The binder covers a surface of acetaldehyde dehydrogenase from Pseudomonadota where several strands meet neighbouring loops, mixing aromatic and methionine side chains with acidic ones. It is a 117-residue nanobody, numbered sequentially here rather than by antibody convention. All structures and outcomes are computed, and none has been measured experimentally.

Target sequence: MIERVIATEAACALIERLRQQHGKIFFYQSHGCCEGSVPMCFAEGEMGLNSEDVQLGAIGGVPFYASRGQSDYLQGLQLTIDVVPGDGGTFSLEEGSGQHFVARLRLWTDDEARALQAQQAG

Starting binder sequence: QLQLVESGGGLVQAGGSLRLSCTASGSIIRIGWFRQGPGKEREFVAVISIITGRTYYVDSVKGRFTISRDNAKNTLYLQMNSLKSEDTAVYYCAALSFQGGGLHLYWGKGTRVTVSS

Computed backbone of the complex, before any changes:
């Protein structure tokens, strides 16, 4: 199964810490091009999703969303959510923890693109 | 465009207090403060969630700084007590807003805080 968004072991560890601290959480990918778009983590109820928002997948058991426009921009790419040292400067839930989430982008291989089309028959 | 205007910075003796203010309008999800000390990277200080009211602080200011919001005045405050020389920095108000179909972070121009011994 091809997933549009995945996470490193380090990112999953930070996700688990945030779940323990805040309860139910979710991710939203900010609008932007290339490295200007960042993953942001929120507590349940902190921000409402609208009918134009889509779920790209789940990481560490936590749903990952983006606007329809951002999802369309990202359709040729897999997102790997990783963590790096330092503050992200975004007010994501991990802000101030000494590390922050980043998205690393990768083009699908031909085999992956075919597999993804097969699973998205809709 | 979201506009953020900080005030309340100044010179204060170690152990003293200051209160920073930030006026902001628009559709805001989180609002808070970053700071940048001399020769240092900008760092997170504190944030408040508009809907949930939950607050978060960097460890170095916990117990000394309090973030709050006056809903009637659309004003964010940072009460800074027991100030140390390490707190010397330009303090920036920042707000996370949902505009143009996406999330955007907006920054004020900053207000300088100098803590003298």

The first variant changes binder Phe98, which lies against target Tyr28 and Met47, to Trp. The predicted verdict is neutral, so the starting design remains the current lead. Trp meets the same two residues, suggesting that its larger ring adds little.

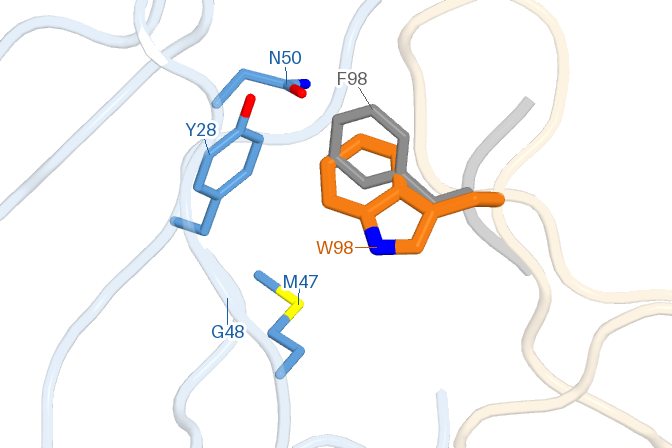
Phe98 to Trp, with the old side chain gray, the new one orange and target residues, including Tyr28 and Met47, blue. Dashes in these pictures mark polar contacts in a single prediction; the description keeps to bonds found in a majority of the models.

The next variant combines Ile29 to Val, Tyr56 to Thr, Leu96 to Tyr and Leu103 to Ile. Tyr56 touches target His22, while the others together cover target Tyr28, Met40, Phe42 and Met47. Given these substitutions, binding is expected to fall far short of the current lead. No reliable binding arrangement emerges, possibly because three hydrophobic contacts are reshaped at once.

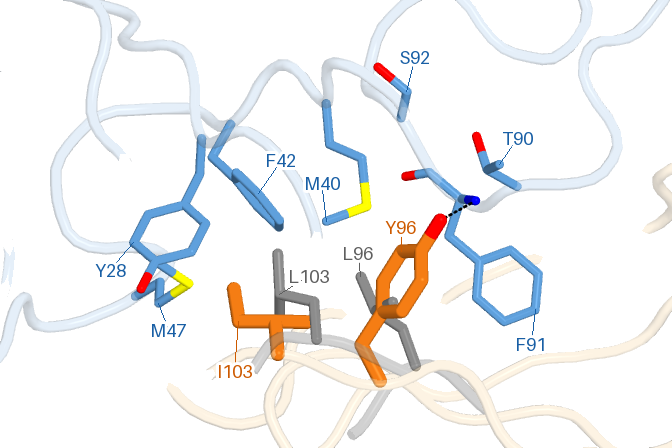
Leu103 to Ile and Leu96 to Tyr near target Tyr28, Met40, Phe42 and Met47.

Gly102 to Arg, at a position that grazes target His31, is predicted to enhance affinity and is carried forward. The arginine makes no consistent target contact, so the contacts leave the gain unexplained.

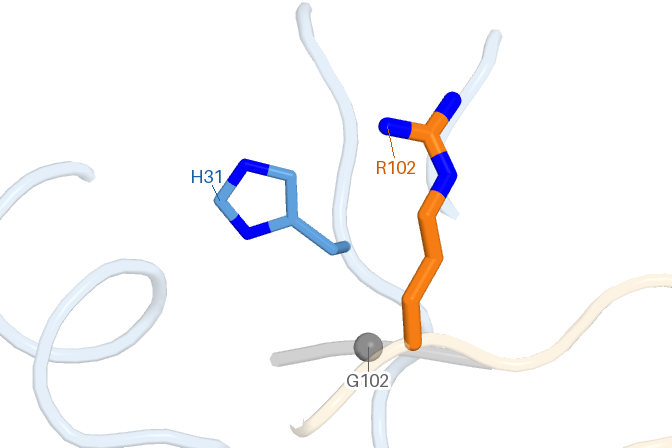
Gly102 to Arg near target His31.

Leu96 to Phe replaces a side chain resting on target Met40 and Phe42. The computed verdict is a large loss. The binder's placement becomes uncertain, suggesting that a rigid ring fits here less well than branched leucine.

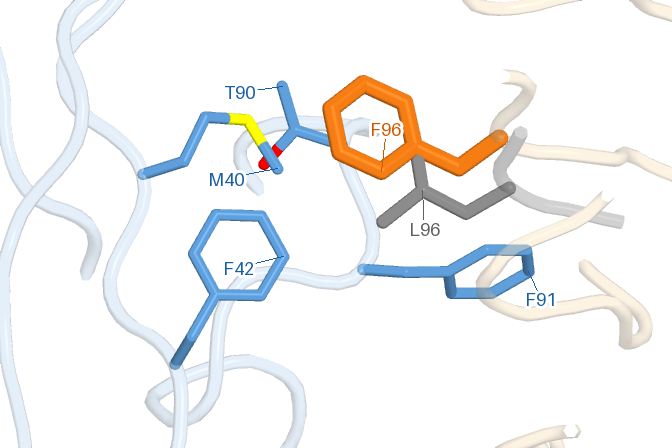
Leu96 to Phe near target Met40 and Phe42.

Arg30 to Ser, Tyr56 to Glu, Gly101 to Val and Leu105 to Asp come together. Arg30 forms a salt bridge with target Glu46, Tyr56 hydrogen-bonds to target His22, Gly101 skims the surface, and Leu105 covers target Thr90 and Phe91. The variant is expected to bind far more weakly than the current lead. It has no dependable orientation, perhaps because it sheds packing and brings negative charge to an acidic surface.

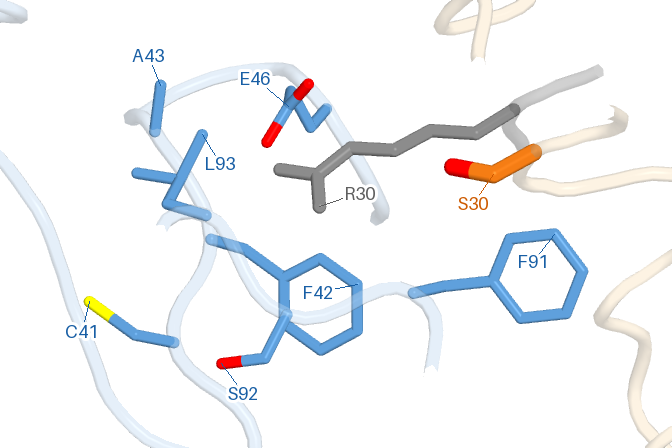
Arg30 to Ser near target Glu46 and Phe91.

Another variant joins Gly32 to Arg, Ser49 to Met, Leu96 to Gln and Gly101 to Lys. Both glycines make only marginal contact, Ser49 hydrogen-bonds to target Glu46, and Leu96 meets target Met40 and Phe42. The set is predicted to reduce affinity sharply. The complex is poorly defined; crowding and lost hydrophobic contact are plausible causes, but cannot be separated.

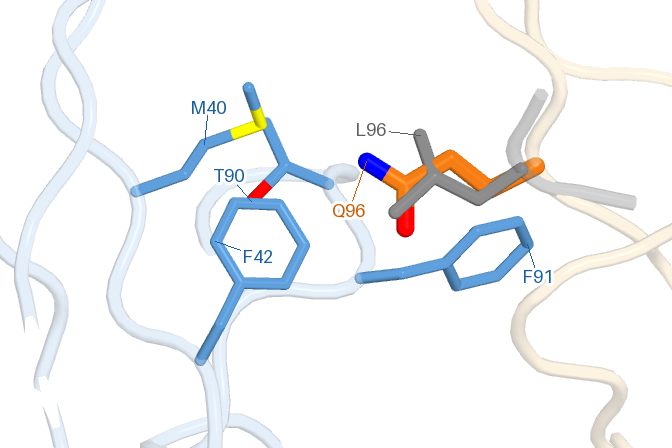
Leu96 to Gln near target Met40 and Phe42.

Arg30 to Met replaces a residue that pairs with target Glu46, touches target Phe91 and Leu93, and hydrogen-bonds to the Phe91 backbone. The predicted verdict is neutral. Met loses both polar links but stays against Glu46 and Phe91, and a new hydrogen bond from binder Thr52 to Glu46 may compensate.

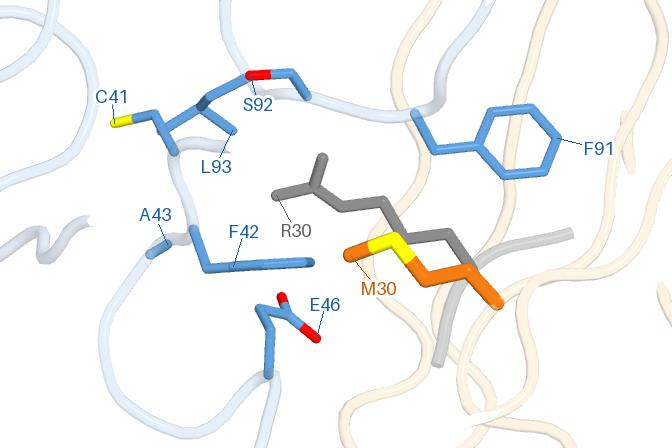
Arg30 to Met near target Glu46, Phe91 and Leu93.

Ile29 to His alters a contact with target Phe42, Glu46 and Met47. Given this substitution, binding is expected to fall short of the current lead. Histidine finds no lasting contact, and binder Ser49 loses its hydrogen bond to Glu46. A polar ring probably suits this largely nonpolar spot poorly.

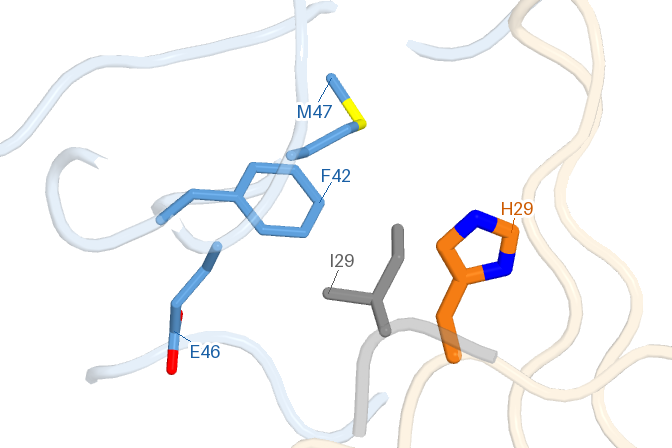
Ile29 to His near target Phe42, Glu46 and Met47.

Gly32 to Arg alone, where the glycine lightly brushes target Phe91, is predicted to reduce affinity greatly. The binder cannot be placed reliably, probably because arginine occupies room that Phe91 needs.

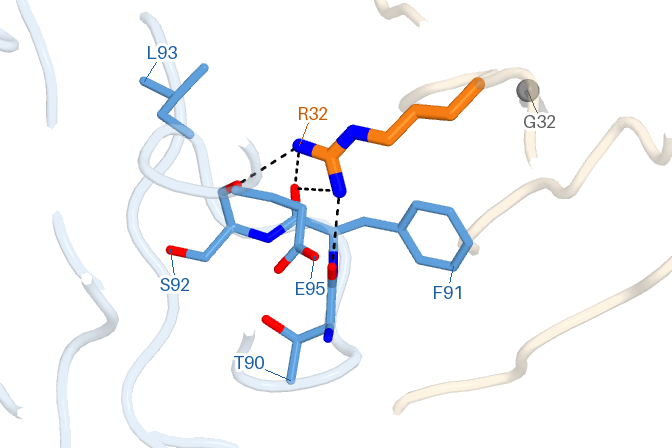
Gly32 to Arg near target Phe91 and Glu95.

Ser49 to Phe exchanges a small residue hydrogen-bonded to target Glu46 for an aromatic one. The modelled verdict is a large loss. Phe touches target Glu46 and Leu93 but cannot make that bond, and its bulk likely sits badly beside the carboxylate.

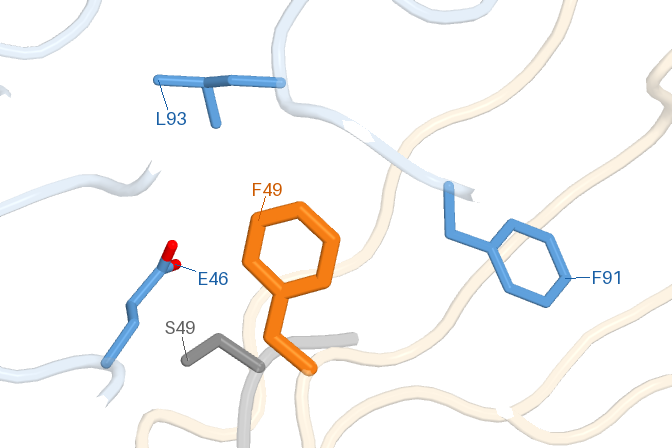
Ser49 to Phe near target Glu46 and Leu93.

Ala95 to Arg changes a residue in faint contact with target Phe91. The variant is expected to trail the current lead in binding. Arginine makes equally faint contact and nothing is lost elsewhere, so the contacts offer no clear reason.

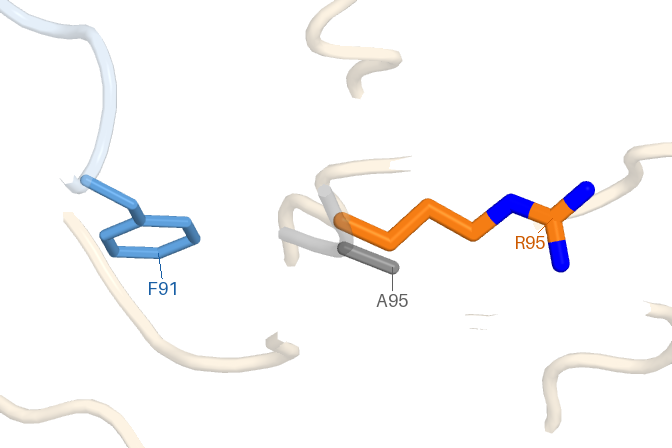
Ala95 to Arg near target Phe91.

Arg30 to Asp, Val47 to Phe, Ile51 to Tyr and Thr52 to Ala are tested jointly. Arg30 pairs with target Glu46, which Ile51 and Thr52 only brush, and Val47 rests on target Phe91. Compared with the current lead, predicted affinity drops steeply. No well-defined complex results; Asp may repel Glu46, and the new Phe may crowd Phe91.

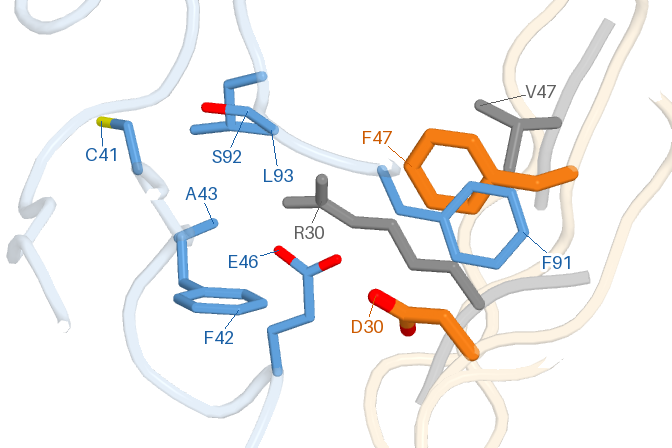
Arg30 to Asp and Val47 to Phe near target Glu46 and Phe91.

Ala94 to Tyr enlarges a side chain lying against target Phe91. The predicted verdict is a large loss. The binding geometry becomes uncertain, consistent with too little space for a second ring.

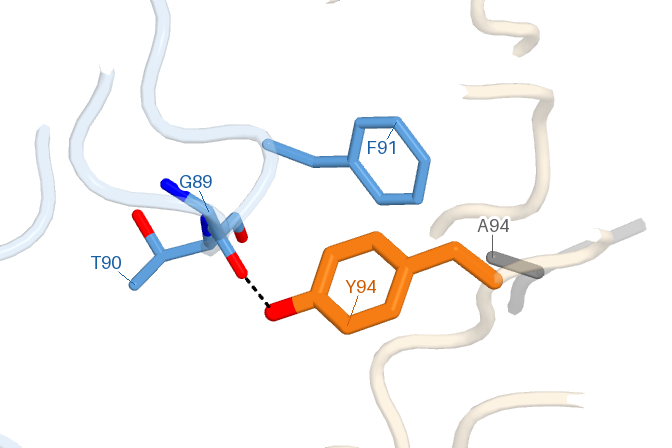
Ala94 to Tyr near target Thr90 and Phe91.

Arg30 to Lys changes the charged group that engages target Glu46 and the backbone of target Phe91. Given this substitution, the variant is expected to far surpass the current lead in binding, and replaces it. Lysine keeps both polar links and touches target Phe42 instead of Leu93. Binder Tyr56 takes over from Ser49 in hydrogen-bonding to Glu46, while binder Phe34 and Thr52 gain contacts. The slimmer cation may let its neighbours settle closer.

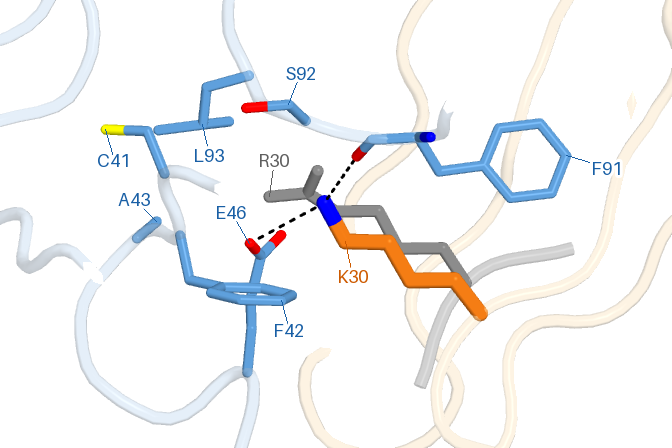
Arg30 to Lys near target Phe42, Glu46 and Phe91.

Ile28 to Tyr, Ser49 to Ala, Gly100 to Ser and His104 to Asp follow as a group. Of the original residues, only Ser49 consistently touches the target, at Glu46. The combination is predicted to enhance affinity and becomes the current lead. Ala49 keeps that contact, while the backbones of binder Gly101 and Leu103 lose hydrogen bonds to target His31 and Ser30. The contacts do not explain the gain, and no single substitution can be credited.

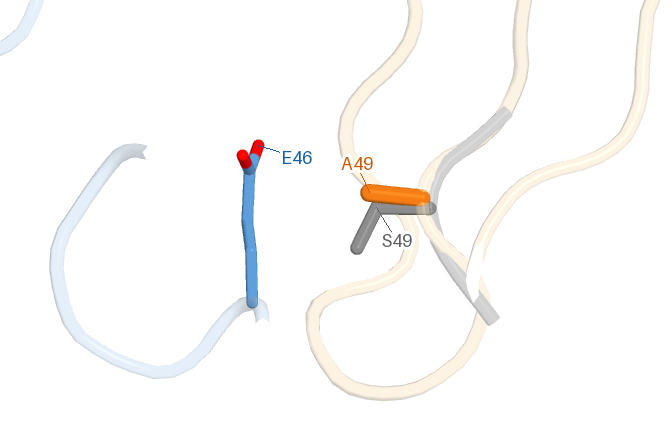
Ser49 to Ala near target Glu46.

Tyr56 to Arg replaces a ring that touches target His22 and Leu93 and hydrogen-bonds to target Glu46. The computed verdict is neutral, and Tyr stays. Arginine bonds instead to the backbone of target Ser92, Leu93 and Glu95, apparently an even trade.

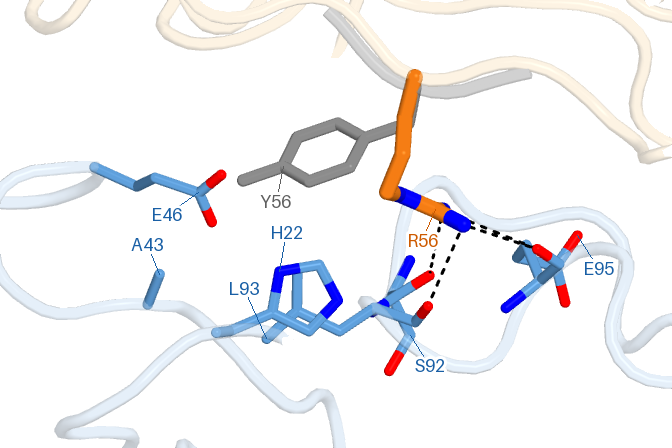
Tyr56 to Arg near target His22, Glu46, Ser92, Leu93 and Glu95.

Given Ala94 to Thr, again at a contact with target Phe91, the variant is expected to roughly equal the current lead in binding, and is not retained. Threonine keeps the contact, suggesting room for modest growth.

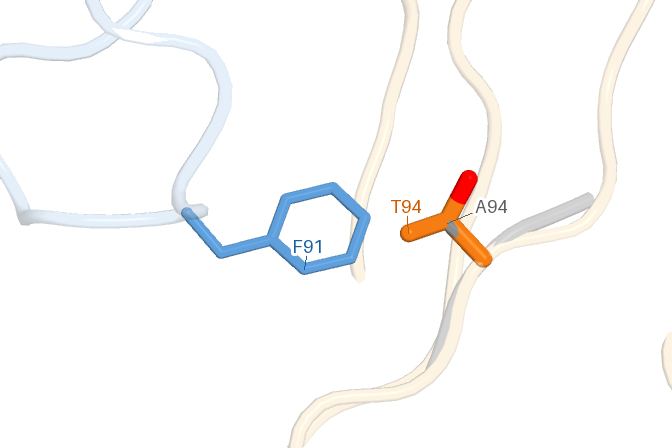
Ala94 to Thr near target Phe91.

Asp104 to Ser, at a position without stable target contact, is predicted to preserve affinity, leaving the current lead unchanged. Serine also has no regular partner. Binder residues 101 to 103 gain hydrogen bonds to target Ser30 and His31, which seem to bring little net benefit.

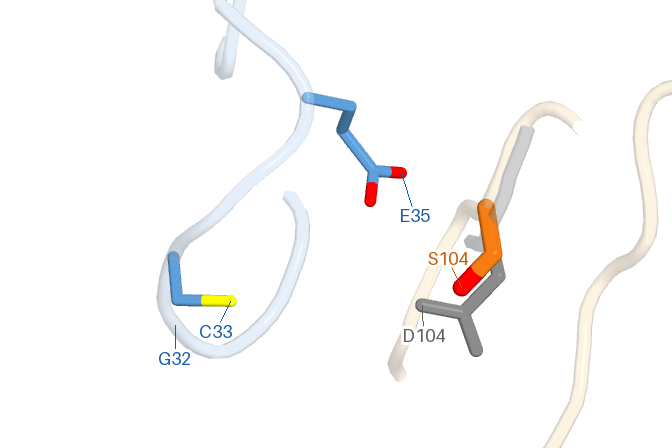
Asp104 to Ser near target Gly32, Cys33 and Glu35.

The best design overall carries Ile28 to Tyr, Arg30 to Lys, Ser49 to Ala, Gly100 to Ser, Gly102 to Arg and His104 to Asp. It is predicted to bind far better than the start, with a confidently modelled interface in which binder Arg102 now rests on target His31.

Final binder sequence: QLQLVESGGGLVQAGGSLRLSCTASGSYIKIGWFRQGPGKEREFVAVIAIITGRTYYVDSVKGRFTISRDNAKNTLYLQMNSLKSEDTAVYYCAALSFQSGRLDLYWGKGTRVTVSS

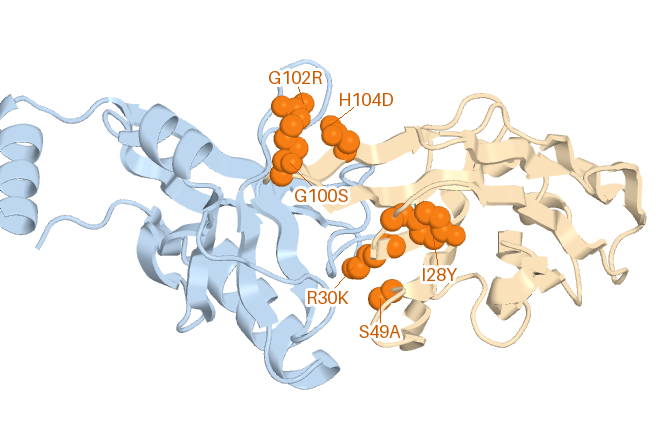
The final complex, with the target pale blue, the binder pale orange and side chains that differ from the start as orange spheres.

The predictions favor a binder that encloses target Phe91 with Phe34, Phe44, Val47, Ala94 and Leu105 while leaving it room: glycine at position 32, alanine or threonine at 94, and alanine over arginine at 95. The target's Tyr28, Met40, Phe42 and Met47 patch is served by aliphatic Ile29, Leu96 and Leu103, with either Phe or Trp at 98. Beside target Glu46, lysine is the best residue tried at binder position 30, although methionine matching arginine suggests that fit matters as well as charge. Position 49 does best small, and 56 accepts Tyr or Arg. The predictions argue against bulky residues at 32, 49 and 94, an aromatic ring at 96 and histidine at 29. Acidic residues at 30, 56 and 105 also look unfavorable, though they appear only alongside other substitutions.